# Mutating a nanobody against an actinomycete nucleotidyltransferase

The target was a nucleotidyltransferase from an unclassified member of the Actinomycetota, and the sequence used may represent one domain of it.

Target sequence: MPDAQATELLRRASDAPQNSIRRKLLTAAAFASAGLEGAVLVSGAAVELHTGSYRPTDIDLVGHRKPDQARSLRELGFKKDGRRWLFSFDDEERLAIEVPGDSLGDFDTERPQVIDLAPGELAVISLNDLIMDRLLQATGEEPVAFDEAVRLGVAAYERIDWKKLEERAEHAVDDKSFAGKVLPDVLSRVRREAIRLLRG

Starting nanobody: QVQLVEYGGGSVQAGGYLRLSCVASGSTFRINVMGWYRQAPGKERELVASITRRGRTNYADSVKGRFTISRDNAKNTVYLQMNSLKPEDTAVYYCAAGRFSLRRPEYWGQGTQVTVSS

Residues are numbered sequentially along each chain, with no antibody numbering scheme. The site centred on a target loop running from Val99 to Asp108, in which acidic and hydrophobic side chains were interspersed. Around it lay Val42 and Val62, a basic group comprising Arg65, Lys80 and Arg83, and further acids including Glu98, Glu142 and Asp175. The starting nanobody met this surface with all three complementarity-determining regions (CDRs) and a short stretch of framework.

Every structure and every effect on binding described here was computed, not measured. Each candidate was made from, and compared with, the current lead, meaning the best design up to that point.

1. R104S, in CDR3, increased predicted affinity. The binder's Arg104 had packed against target Arg83 and formed a backbone hydrogen bond with it, while holding a positive charge near target Arg65, Lys80 and Arg83. Serine gave up the packing but kept the hydrogen bond, so relief of charge repulsion was the likely benefit. This candidate became the current lead.

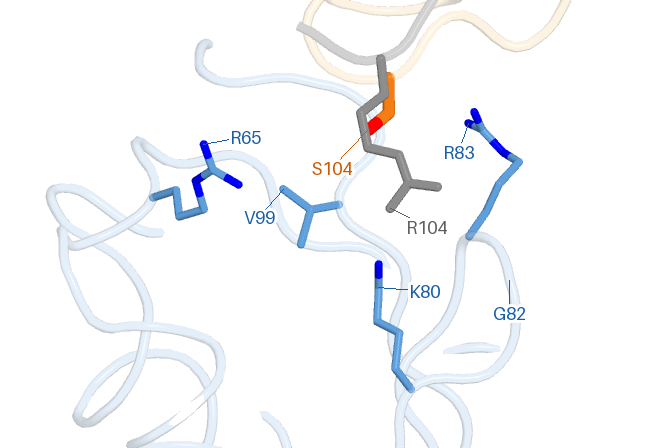
R104S beside target Arg65, Lys80 and Arg83, with the old side chain in gray, the new one in orange and target residues in blue. Here and below, any dashes link polar atoms that lie close in one sampled model; only those that persist from model to model count as bonds in the text.

2. With S104N/E106D, both in CDR3, predicted binding was stronger. Asn104 retained the backbone bond to target Arg83 and added hydrogen bonds to that residue and to the backbone of target Val99. The binder's new Asp106 formed a salt bridge with Arg83 that the longer glutamate had not made, although it too lay near the like charge of target Glu98. Either mutation could have supplied the gain, and both were carried forward.

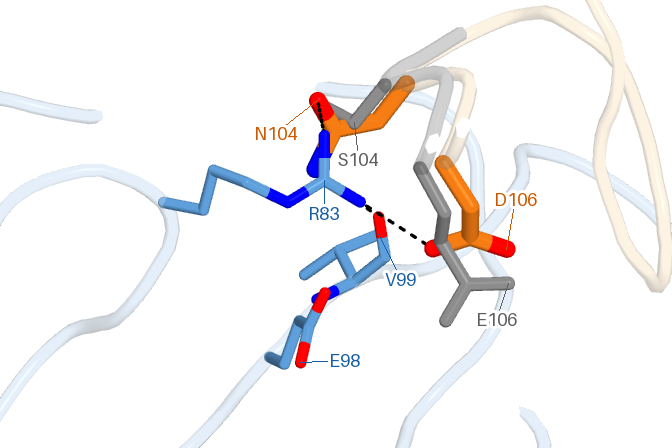
S104N/E106D with target Arg83, Glu98 and Val99.

3. The CDR2 mutation R56N was predicted to impair binding. Arg56 had formed a salt bridge with target Asp108 and a hydrogen bond to the backbone of target Gly105. Asparagine made neither and only grazed target Asp106, presumably lacking both the reach and the charge that this acidic end of the loop suited. Arg56 was retained.

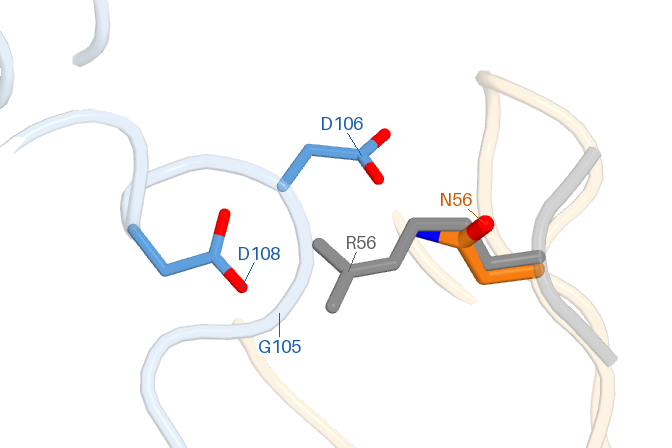
R56N near target Gly105, Asp106 and Asp108.

4. Predicted affinity decreased sharply with S101A in CDR3. Ser101 had rested against target Gly101 and hydrogen-bonded to both the backbone and the side chain of target Asp102. Alanine made backbone bonds to target Asp102 and Ser103 and packed against the latter, but had no hydroxyl to offer the carboxylate. New contacts elsewhere, from binder Arg53 to target Ser177 and binder Arg99 to target Asp133, did not compensate. The hydroxyl probably helped to position CDR3, and the serine stayed.

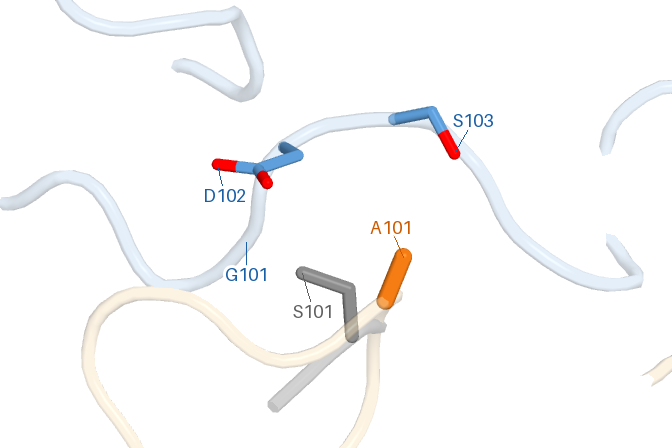
S101A against target Gly101, Asp102 and Ser103.

5. R103W, also in CDR3, left predicted binding essentially unchanged. Arg103 had packed only against target Asp102, whereas tryptophan also lay against target Arg65, Val99 and Gly101. The broader contact brought no evident benefit, perhaps because covering a partly polar surface cost about as much as it returned. The mutation was not adopted.

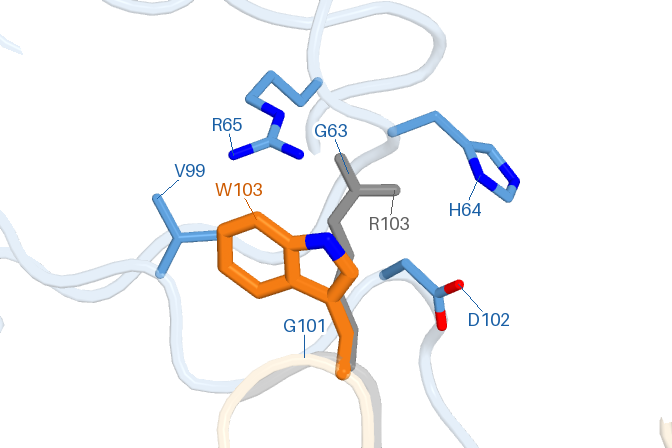
R103W among target Arg65, Val99, Gly101 and Asp102.

6. R54Y in CDR2 gave weaker predicted binding. Tyrosine preserved the backbone hydrogen bond and packing with target Asp106. It also reached target Arg168, His171 and Ala172, and bonded to the backbone of Arg168. These added contacts did not explain the decline, although removing a positive charge beside an acidic loop may have contributed. The current lead kept Arg54.

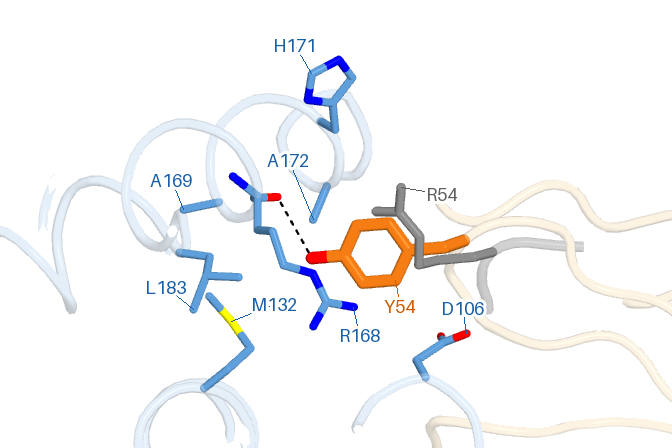
R54Y with target Asp106, Arg168, His171 and Ala172.

7. F100L in CDR3 was predicted to impair binding severely. Phe100 had occupied a hydrophobic patch formed by target Val42, Val62, Pro100, Leu104 and Phe107. The leucine candidate could not be placed reliably on the target, so its contacts were unknown. Since leucine is also hydrophobic, the result suggested that the size and flat shape of the aromatic ring mattered. Phenylalanine remained.

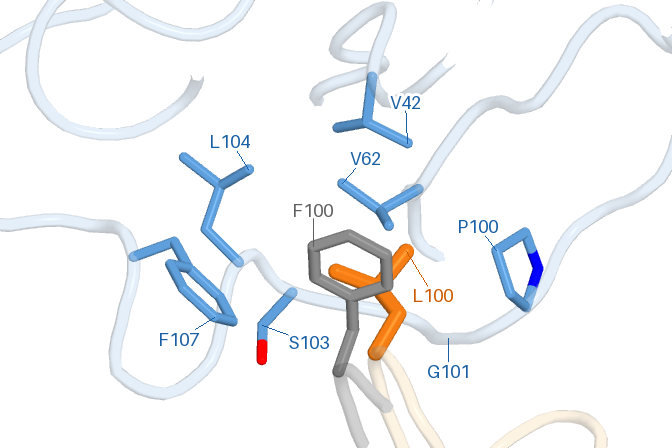
F100L, superimposed on the earlier design's pose, with target Val42, Val62, Pro100, Leu104 and Phe107.

8. For S101Y, predicted binding was much weaker. The serine's hydrogen bonds to target Asp102 had held it close to the target loop, and with tyrosine no dependable binding arrangement emerged. Read alongside the alanine result, this implied a need for a side chain that was both small and able to form a hydrogen bond. The candidate was discarded.

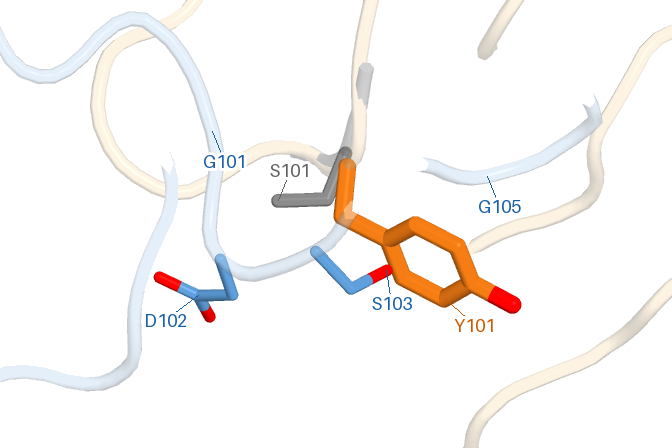
S101Y beside target Gly101, Asp102, Ser103 and Gly105.

9. In CDR1, R30V decreased predicted affinity. Arg30 had formed a salt bridge with target Glu142, whereas the short, neutral valine made only glancing contact with target Gln137. Loss of the ion pair was the simplest explanation, and the current lead stood.

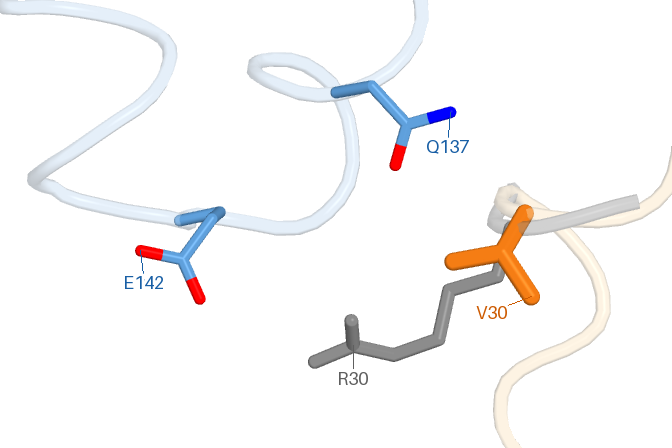
R30V with target Gln137 and Glu142.

10. N104T in CDR3 weakened predicted binding. Threonine kept the backbone bond to target Arg83 and the bond to the backbone of target Val99, but lost the side-chain hydrogen bond to Arg83. The unfavorable approach of binder Asp106 to target Glu98 also disappeared, without rescuing the result. This single mutation suggested that the asparagine amide had value of its own, and Asn104 was kept.

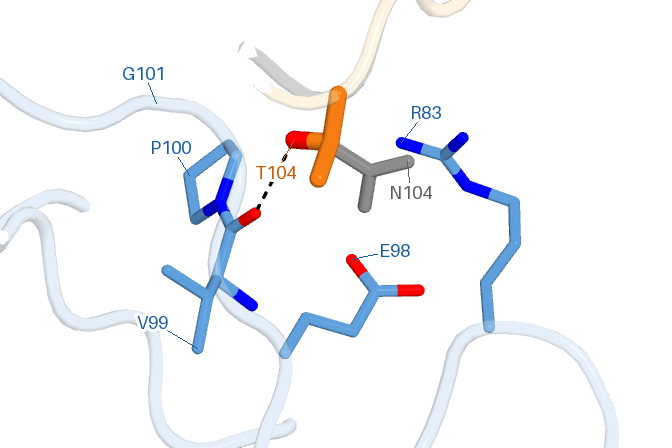
N104T near target Arg83, Glu98 and Val99.

11. Predicted affinity decreased with the CDR2 mutation R53H. Histidine made the same backbone hydrogen bond to target Asp106 as arginine had, so the local contacts offered no explanation. Elsewhere, binder Asn32 lost its packing against target Phe107, which pointed to a possible indirect effect. The mutation was dropped.

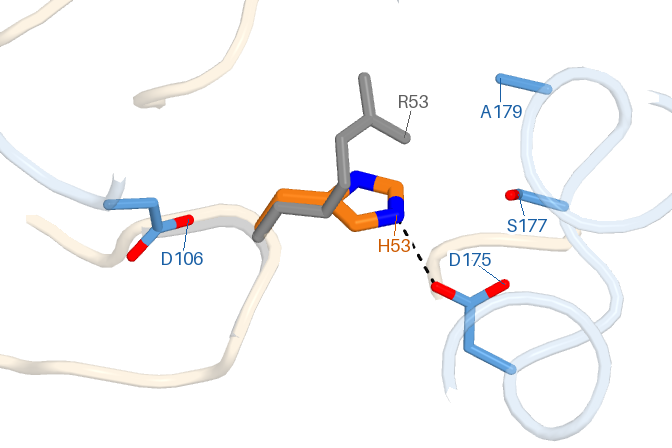
R53H with target Asp106, Asp175, Ser177 and Ala179.

12. R53L/N104W, spanning CDR2 and CDR3, was predicted to impair binding greatly. In the current lead, Arg53 bonded through its backbone to target Asp106, and Asn104 linked target Arg83 and Val99. The double mutant gave no trustworthy placement for comparison. Replacing the amide with a bulky indole was a plausible cause, but its effect could not be separated from that of leucine. Neither mutation was kept.

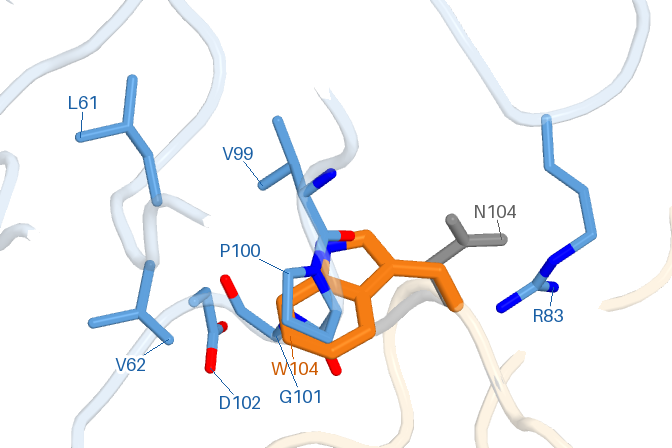
N104W, overlaid on the earlier design's pose, with target Val62, Arg83, Val99 and Pro100.

13. R103S in CDR3 was predicted to improve binding. Serine maintained the packing against target Asp102 and added a hydrogen bond to that residue's backbone. Neither arginine nor tryptophan had made this bond, so a well-placed polar contact appeared to be worth more here than added surface. The candidate became the current lead.

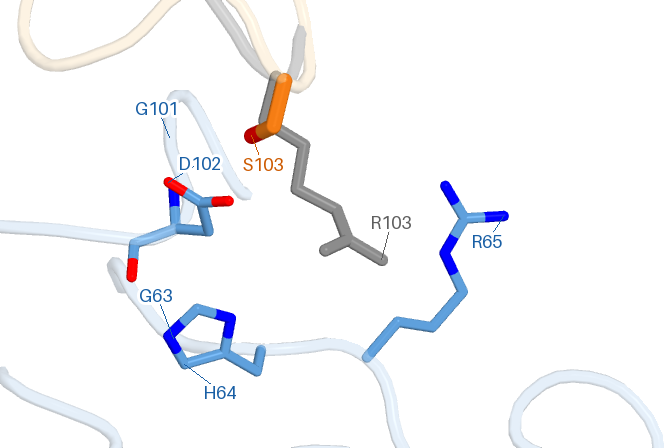
R103S beside target Arg65, Gly101 and Asp102.

14. R30A/P105R, in CDR1 and CDR3, caused a large decrease in predicted affinity. Like valine before it, Ala30 lost the salt bridge to target Glu142 and scarcely reached Gln137. Pro105 had accepted a backbone hydrogen bond from target Arg83, whereas Arg105 found no lasting partner. The wider interface also shifted. Binder Arg53 exchanged its bond to target Asp106 for one to Ser177, and binder Arg99 left target Glu98 and Arg83 for a hydrogen bond to Ser43 and a place near the like-charged Arg134. Losing proline's rigidity may have compounded the lost ion pair, but the shares of the two mutations were unresolved. Both were rejected.

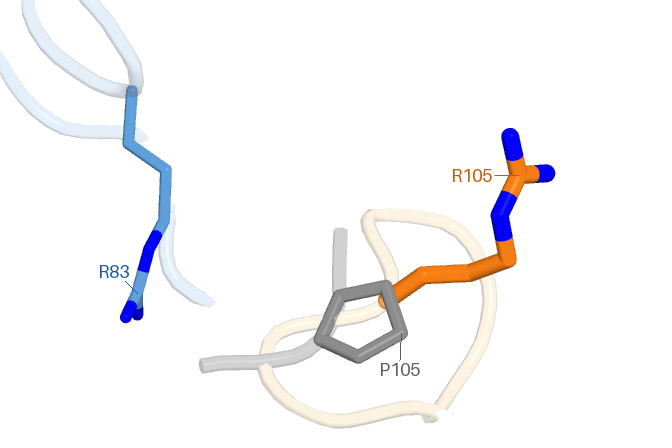
P105R with target Arg83.

15. With T52Y/N104I, in CDR2 and CDR3, predicted binding was far weaker. Thr52 had hydrogen-bonded to target Asp106, whereas tyrosine merely rested against it and Gly105. Ile104 packed against target Val99 but made none of the asparagine's bonds to Arg83 or Val99. Both mutations traded hydrogen bonds for packing, and either or both could have caused the loss. The current lead was unchanged.

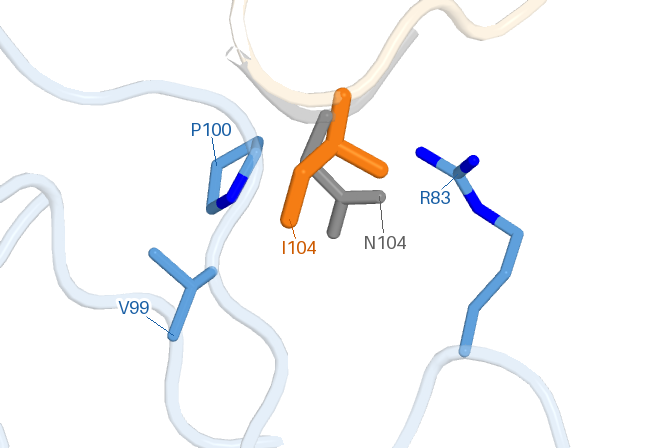
N104I near target Arg83, Val99 and Pro100.

The best design was candidate 13, which carried R103S/R104N/E106D relative to the starting nanobody. Its predicted binding was much stronger than at the start, and its interface was modelled with confidence.

Final nanobody: QVQLVEYGGGSVQAGGYLRLSCVASGSTFRINVMGWYRQAPGKERELVASITRRGRTNYADSVKGRFTISRDNAKNTVYLQMNSLKPEDTAVYYCAAGRFSLSNPDYWGQGTQVTVSS

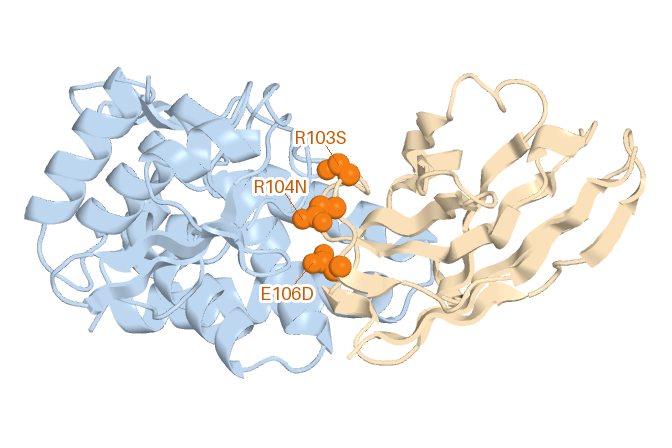
The final complex, with the target in pale blue, the binder in pale orange and the side chains that differ from the start as orange spheres.

For this target, the predictions favored a CDR3 with an aromatic anchor followed by compact polar side chains. Binder Phe100 filled the hydrophobic patch, while serines at positions 101 and 103 hydrogen-bonded to target Asp102. The binder's Asn104, Pro105 backbone and Asp106 converged on target Arg83, and its Arg99, which was never mutated, paired with target Asp60 and Glu98. Outside CDR3, the predictions favored long cationic side chains at binder positions 30 and 56, opposite target Glu142 and Asp108. They also preferred arginine to the replacements tried at binder positions 53 and 54, which joined Thr52 in holding target Asp106.

The features to avoid, on the same computed evidence, were positive charge at binder position 104, a smaller aliphatic side chain at 100, loss of the hydroxyl or added bulk at 101, and removal of the outlying salt bridges. Larger aromatic side chains that widened the contact brought no predicted gain in any candidate tried.